Mutating a minibinder against a bacterial PadR domain

The target is a bacterial transcription regulator PadR N-terminal domain-containing protein, with this sequence: MLSKPATMLLGLIYEKPLNAYEIIKLLNYMNVKWWFNIADSTVYSTLKTLEKKEYILGAAEKVGNMPDRTVYSLSDKGKEEFIATLKASILQFNYDTNIFSIAAFFLNTFTPEEQRELLRERLTVLQKYRAGIEKQVNPLWENEVSATHSANVKRMIDLVDAEITGTKRLLESCNKND

The starting binder is a 66-residue miniprotein: NEYEEEFKDFDSNDLIWYAYFLMEEYNKDDPEIYEKLKAIYELLKKALENGDSSVAYYLEKIEQYI

Computed backbone of the complex, before any changes:
Amino acid sequence: MLSKPATMLLGLIYEKPLNAYEIIKLLNYMNVKWWFNIADSTVYSTLKTLEKKEYILGAAEKVGNMPDRTVYSLSDKGKEEFIATLKASILQFNYDTNIFSIAAFFLNTFTPEEQRELLRERLTVLQKYRAGIEKQVNPLWENEVSATHSANVKRMIDLVDAEITGTKRLLESCNKND
Amino acid sequence: NEYEEEFKDFDSNDLIWYAYFLMEEYNKDDPEIYEKLKAIYELLKKALENGDSSVAYYLEKIEQYI
Repeated sequence: MLSKPATMLLGLIYEKPLNAYEIIKLLNYMNVKWWFNIADSTVYSTLKTLEKKEYILGAAEKVGNMPDRTVYSLSDKGKEEFIATLKASILQFNYDTNIFSIAAFFLNTFTPEEQRELLRERLTVLQKYRAGIEKQVNPLWENEVSATHSANVKRMIDLVDAEITGTKRLLESCNKND
Repeated sequence: NEYEEEFKDFDSNDLIWYAYFLMEEYNKDDPEIYEKLKAIYELLKKALENGDSSVAYYLEKIEQYI
């Protein structure tokens, strides 16, 4: 099963061949950092790993007087592995193993005053994520917003709203223990 | 610079193209872009010192932004 970075990059390349520069630009434009954050260096290292494993094929591209750059296309092996990873991911459910669940489990490590401060800051963070998730776009179909994309954005918003509600419940509980 | 360690395994062509991408995103108020360009400059300078004369032109271009 492919890693999260590998799965994202193969998904971008699935539609058409891309170089690393185009991939980084797409990731920035799509505004997906709120649920998928990747350093630019990880894009480069992931592409090299995928090429070494023969999941993608590199070809030199000449651009004016600039150095050659590599355009990556999806191999048959890479396509098969990508599709298998997507199917496995859709059919698998892992209950939330987010590190916050552990922090909530051990919340009494902090004093009630510390709990209130941290939980209020968490609410601010969640509101920023909520706003950021609404701004994401899928440019693969030029200015088109598919019904699937819209439904998935709403799904993500519902998850963040559940976290906001849960954080408010935790905040209320530490007020009772004060 | 922490970016020098992060980018150390990039080859010179990747460093040049990534620098040009960062220069297109040019924002004088973005210290992250500035620090990344400085790291690329130092790595390309080391490549020049190690005999890769092809990077000299691009060092001059990047220097205009740092």

However plausible they seem, all the structures and binding effects here are computed predictions, not measurements.

Is E6T/N13Y/D14M a neutral change as far as binding goes? No, it is predicted to be very detrimental. In the starting binder, E6 on the first helix hydrogen-bonds to the target's S41. On the second helix, N13 rests against target P67 and hydrogen-bonds to the backbone of D68, while D14 lies against target Y44 and forms a salt bridge with K48. Threonine is shorter than glutamate, tyrosine is much bulkier than asparagine, and methionine has no charge, so each could upset a polar contact. The mutant cannot be placed reliably on the target, and the blame cannot be divided. The starting design remains the running best.

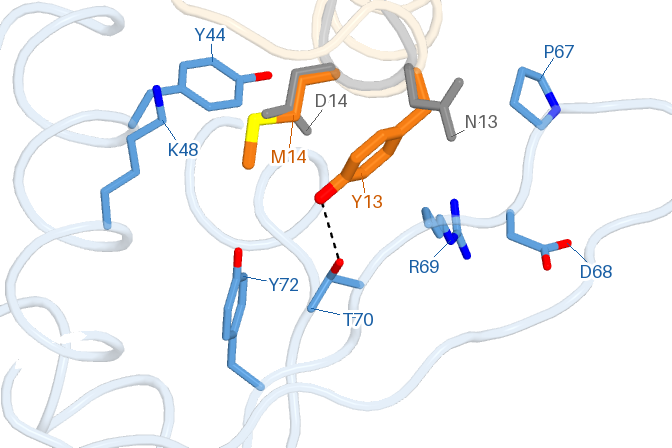
N13Y and D14M near target Y44, K48, P67 and D68, with old side chains in gray, new ones in orange and target residues in blue. Dashes in these pictures mark polar contacts in a single prediction; the text follows the consensus of the predictions, so the two can differ.

Is the F7Q/Y20L variant a stronger binder? No, it is predicted to be weaker, and it is dropped. The binder's F7 sits against target S41, whereas glutamine finds no lasting partner. Binder Y20, on the second helix, leans on M66 in a target loop, which leucine only grazes. Binder Y58 also loses its hydrogen bond to the backbone of target N65. Both mutations remove a broad aromatic surface, and either could account for the loss.

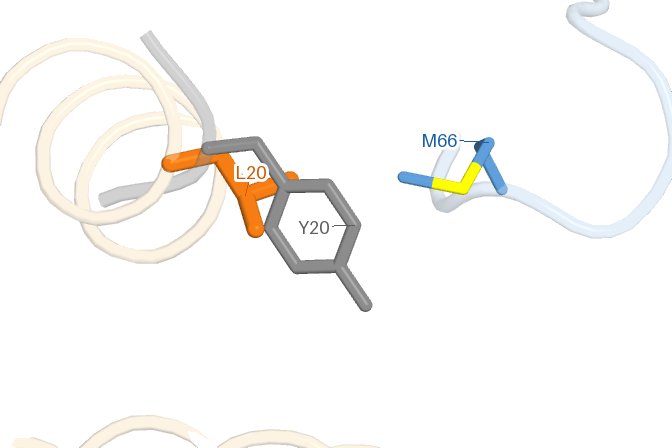
Y20L beside target M66.

How does the D14L variant bind the target compared with the running best? It is predicted to bind far more weakly, with no dependable bound arrangement, so the binder keeps D14. Leucine branches much as aspartate does, but it cannot pair with target K48 or accept hydrogen bonds. The likely lesson is that this spot beside target Y44 prefers a small, negatively charged group. A mutation here is also enough by itself to produce a failure like that of the first design.

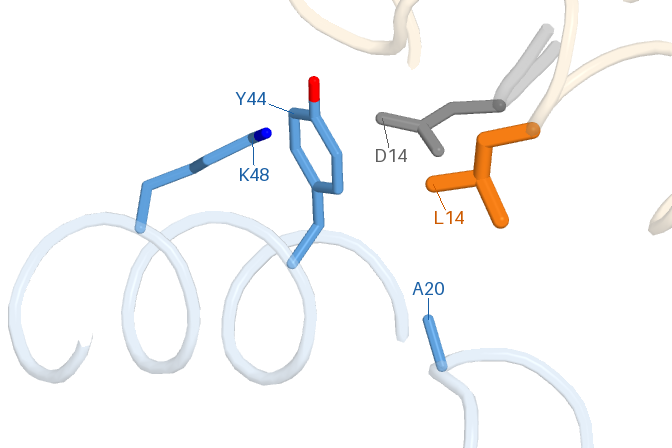
D14L with target A20, Y44 and K48.

Does F7V/F10Y/Y58A leave binding unchanged? No, the predicted effect is severely detrimental, and none of the three is kept. The binder's F7 meets target S41, F10 in the following loop covers S41 and Y44, and Y58 on the fourth helix touches target P67 and bonds to the N65 backbone. Valine and alanine remove rings from separate parts of the interface, while tyrosine adds a hydroxyl that may be hard to accommodate. No convincing complex emerges to show which matters most.

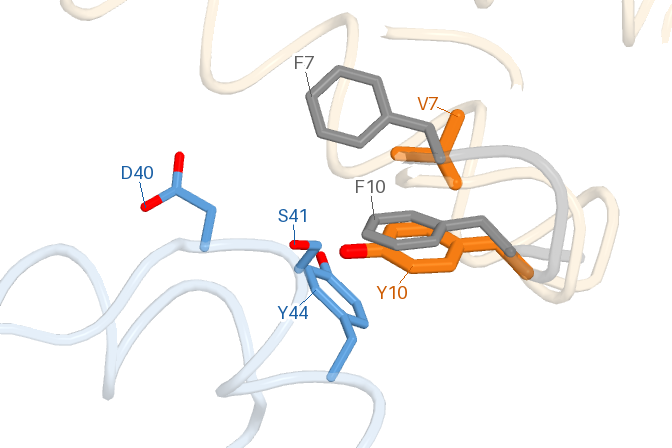
F10Y and F7V near target D40, S41 and Y44.

Does the E6Q/F21A/E24I variant bind more strongly? No, it is expected to be a weaker binder, and the running best stands. Binder Q6 preserves the hydrogen bond to target S41, though it fits less closely than E6. On the binder's second helix, F21 spreads across the target's Y21, I24 and K25, while alanine reaches only Y21. Isoleucine at binder position 24 cannot make the glutamate's hydrogen bond to that same tyrosine. Losing the ring's coverage is a plausible cause, although it is not tested alone.

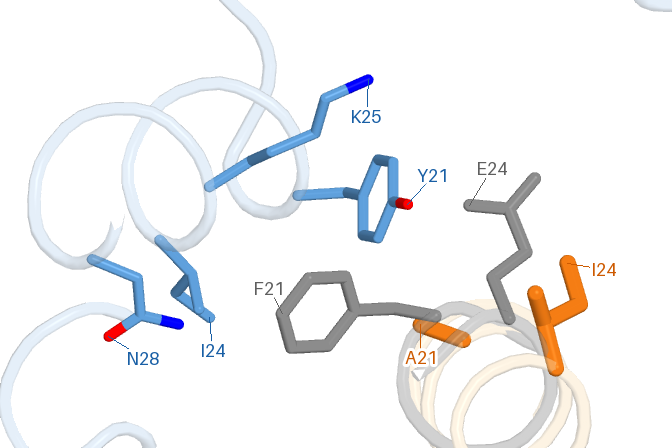
F21A and E24I facing target Y21, I24, K25 and N28.

How does F10M/W17F compare with the running best? It is predicted to bind more weakly and is set aside. Methionine at binder position 10 holds on to target Y44 but leaves S41. Binder W17, on the second helix, lies against target V63, M66 and R69 and hydrogen-bonds to the backbone of P67. Phenylalanine still finds plenty of neighbours in target Y21, M66, P67, D68 and R69, but it misses V63 and lacks the ring NH needed for that bond. This suggests that general contact may not replace a well-placed hydrogen bond, though F10M could share the responsibility.

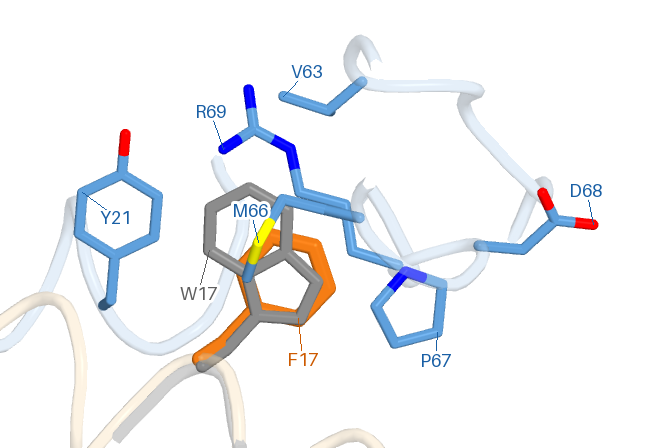
W17F among target Y21, V63, M66, P67, D68 and R69.

Is I16K neutral for binding? Yes, it is predicted to be about neutral. The binder's I16, on the second helix, touches target P67, and lysine does the same, probably using its hydrocarbon stem while its charge stays in water. Binder W17 gains contact with target Y21 and P67, while binder Y58 loses its bond to the N65 backbone. With no clear net benefit, I16 stays.

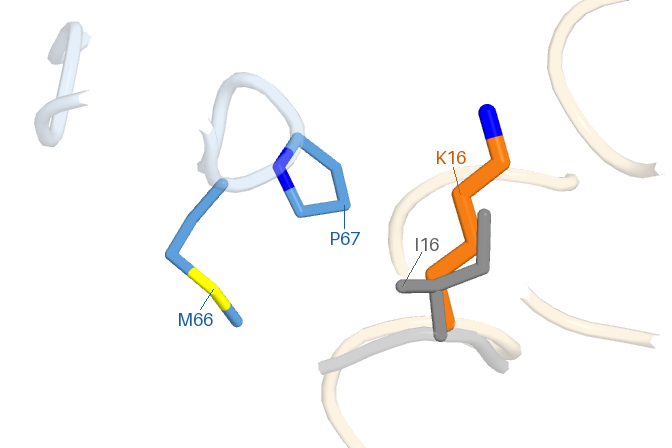
I16K beside target M66 and P67.

Is the F21Y/Y58W variant a stronger binder? Yes, it is predicted to be stronger, and it becomes the running best. Tyrosine at binder position 21 covers the same target residues as phenylalanine, namely Y21, I24 and K25. Tryptophan at 58 gives up the hydrogen bond to the N65 backbone but extends over target M66 as well as P67. Elsewhere, binder W17 and Y20 both come against the target's Y21, and binder E24 forms a salt bridge with target K25, while binder D11 loses its bridge to K48. Fuller aromatic packing seems to outweigh the lost polar contacts, but this design does not separate the two mutations.

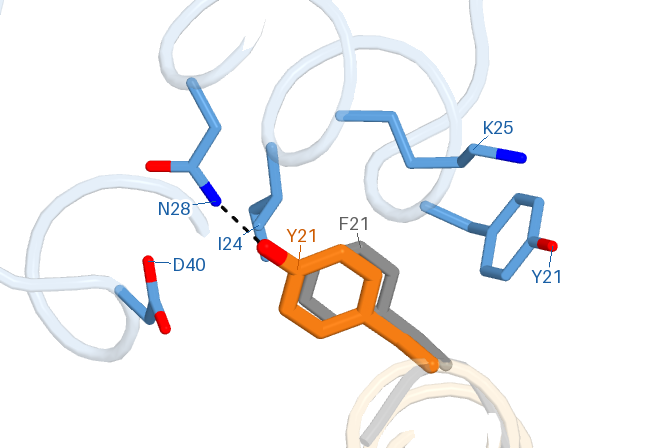
F21Y with target Y21, I24, K25, N28 and D40.

How does the F7Y/N27S/W58Y variant bind relative to the running best? It binds more weakly in the prediction and is not carried forward. Binder position 7 still meets target S41, and position 27, on the second helix, stays clear of the target with either side chain. Returning to tyrosine at 58 restores the bond to the N65 backbone but gives up M66, and binder Y20 slips off target Y21. That fits the idea that covering M66 is worth more than the hydrogen bond, although the other mutations prevent a clean test.

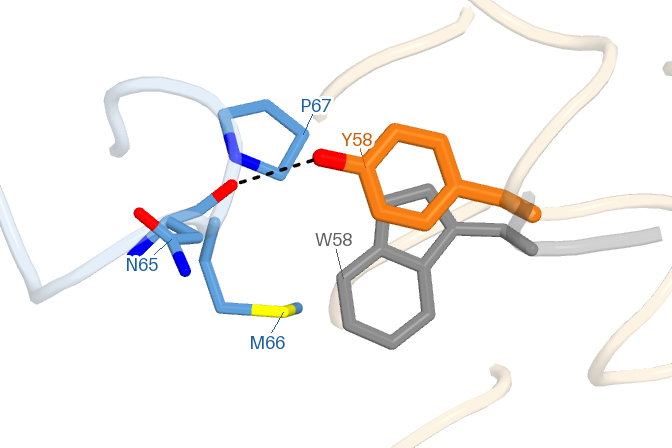
W58Y beside target N65, M66 and P67.

Is F7L/N13F/E24Q a neutral change? No, it is predicted to do great harm, and it is discarded. Leucine at binder position 7 only brushes target S41. Phenylalanine at 13 stays against target P67 but cannot make the asparagine's hydrogen bond to the D68 backbone. Glutamine at 24 loses the glutamate's contacts with target Y21 and its salt bridge to K25. Binder W17 also parts from target Y21, and binder Y18 from target I24. The interface loosens in several places, so no single mutation can be blamed.

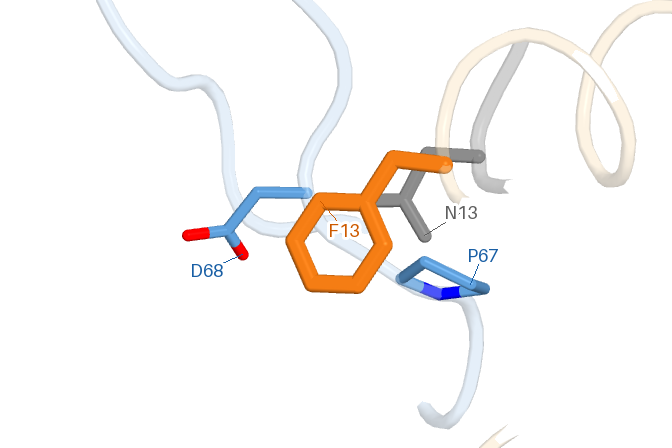
N13F next to target P67 and D68.

Does F10I make a stronger binder? Yes, the prediction is for tighter binding, and isoleucine joins the running best. This binder loop residue gives up the phenylalanine's contact with target S41 and keeps the one with Y44. The contacts alone do not explain the gain, particularly as methionine touches the same residue in the weaker F10M/W17F design. A compact, branched side chain may simply suit the loop or the surface of Y44 better.

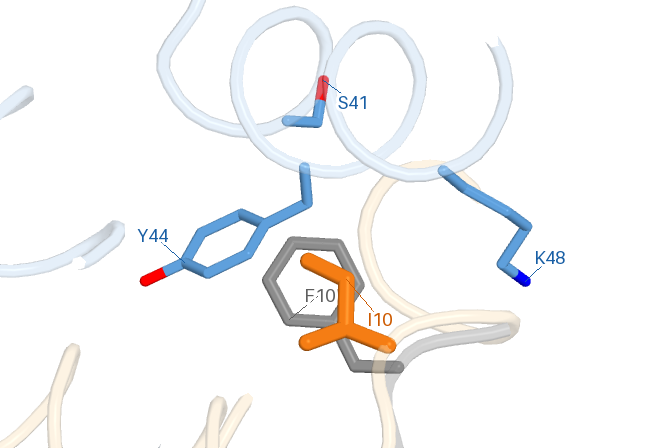
F10I near target S41, Y44 and K48.

How does F7H/N13K/I16L bind compared with the running best? It is expected to bind much more weakly, with no trustworthy placement on the target, and it is left behind. Histidine puts a more polar ring where binder F7 meets target S41, and leucine reshapes the contact of binder I16 with target P67. Lysine replaces the short amide of binder N13, which bonds to the D68 backbone, with a long charged chain. Position 16 has already tolerated lysine, so suspicion falls more on 7 and 13, without proof against either.

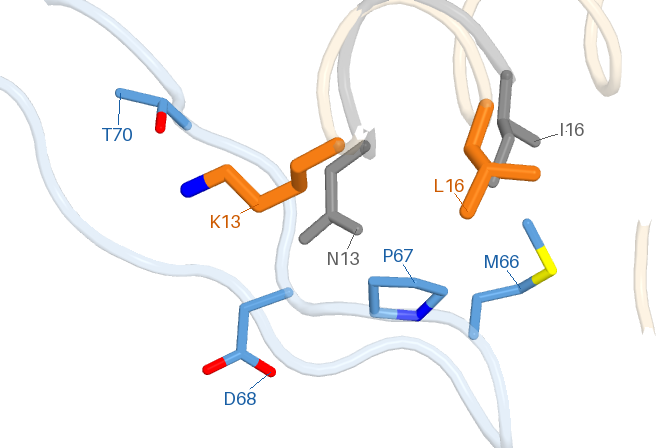
N13K and I16L with target M66, P67, D68 and T70.

Is E6D/D14W neutral as far as binding goes? No, it is computed to be detrimental, and neither mutation is kept. The shorter aspartate at binder position 6 hardly reaches target S41 and loses the hydrogen bond. Binder D14 by now touches only target Y44, whereas tryptophan also reaches A20 and I24, and binder D11 gains a hydrogen bond to Y44. However, binder N13 loses its bond to the D68 backbone, binder Y18 leaves Y44, and binder Y20 leaves target Y21. The large ring may be making its contacts at its neighbours' expense.

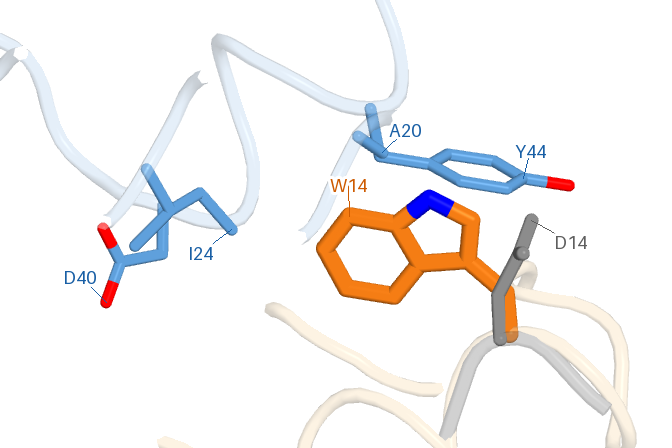
D14W among target A20, I24, D40 and Y44.

Is the E24Q/E35L/I40V variant a stronger binder? Yes, it is predicted to be stronger, and all three mutations enter the running best. The binder's E24 hydrogen-bonds to target Y21, while glutamine makes no consistent contact. Binder positions 35 and 40 lie on the third helix and do not engage the target before or after. The contacts therefore do not explain the gain, which could come from the binder's own packing or its reduced negative charge. E24Q also appears in the much weaker F7L/N13F/E24Q design, whose trouble now seems more likely to lie at 7 or 13.

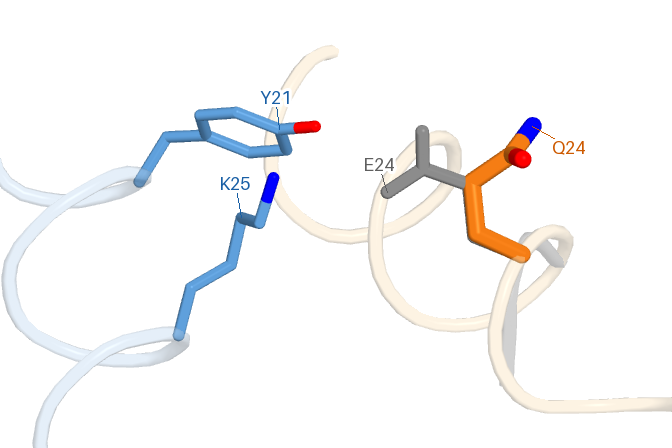
E24Q near target Y21 and K25.

How does the F7W/D14N variant compare with the running best? It is predicted to bind more weakly, so the running best is unchanged. Tryptophan at binder position 7 extends the contact from target S41 to D40 and Y44. Asparagine at 14 lies against Y44 just as aspartate does. No contact is visibly lost, so the cause is uncertain: the larger ring may fit awkwardly, or the negative charge may help even without a persistent salt bridge to target K48.

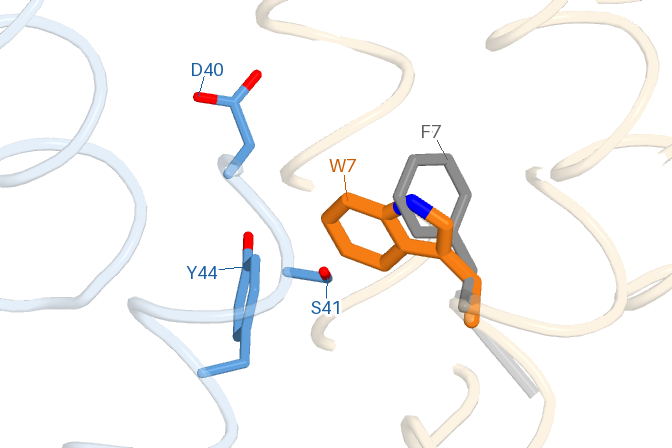
F7W with target D40, S41 and Y44.

The best design overall carries F10I/F21Y/E24Q/E35L/I40V/Y58W and is predicted to bind far better than the start, with a confidently modelled interface. Its sequence is: NEYEEEFKDIDSNDLIWYAYYLMQEYNKDDPEIYLKLKAVYELLKKALENGDSSVAYWLEKIEQYI

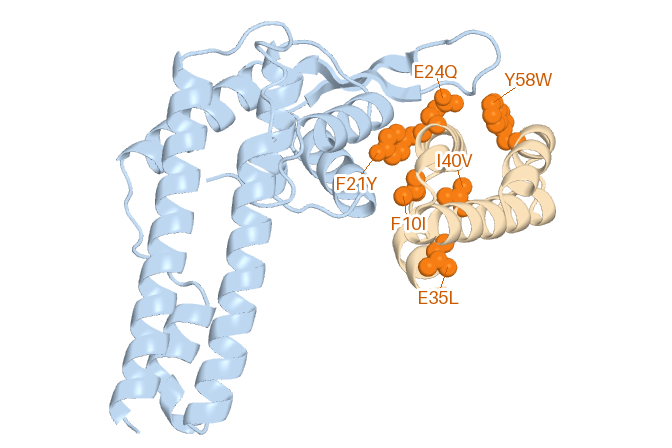
The whole final complex, with the target in pale blue, the binder in pale orange and the side chains that differ from the start as orange spheres.

What does this target want from a binder? The predictions favor a row of aromatic side chains on the binder's second helix. W17 lies against target Y21, V63, M66 and R69 and bonds to the P67 backbone. Y18, which is never mutated, covers target I24 and Y44 and hydrogen-bonds to D40. Y20 meets target Y21 and M66, and the binder's Y21 spans target Y21, I24 and K25. From the fourth helix, W58 adds further cover for M66, and from the third, K36 forms a salt bridge with target D40.

Around these rings, the predictions favor binder E6 and F7 at target S41, a compact isoleucine at position 10 and aspartate at 14 beside target Y44, and asparagine at 13 to reach the D68 backbone. Position 16 accepts isoleucine or lysine, and the hydrogen bond from position 24 appears dispensable.

They argue against shrinking the rings at binder positions 17, 20, 21 and 58, and against replacing F7, N13 or D14. Every design that does so fares worse, though only D14L shows it in isolation. Extra bulk is no sure remedy, since the designs with tryptophan at 7 or 14 touch more of the target at those positions and are still predicted to bind more weakly.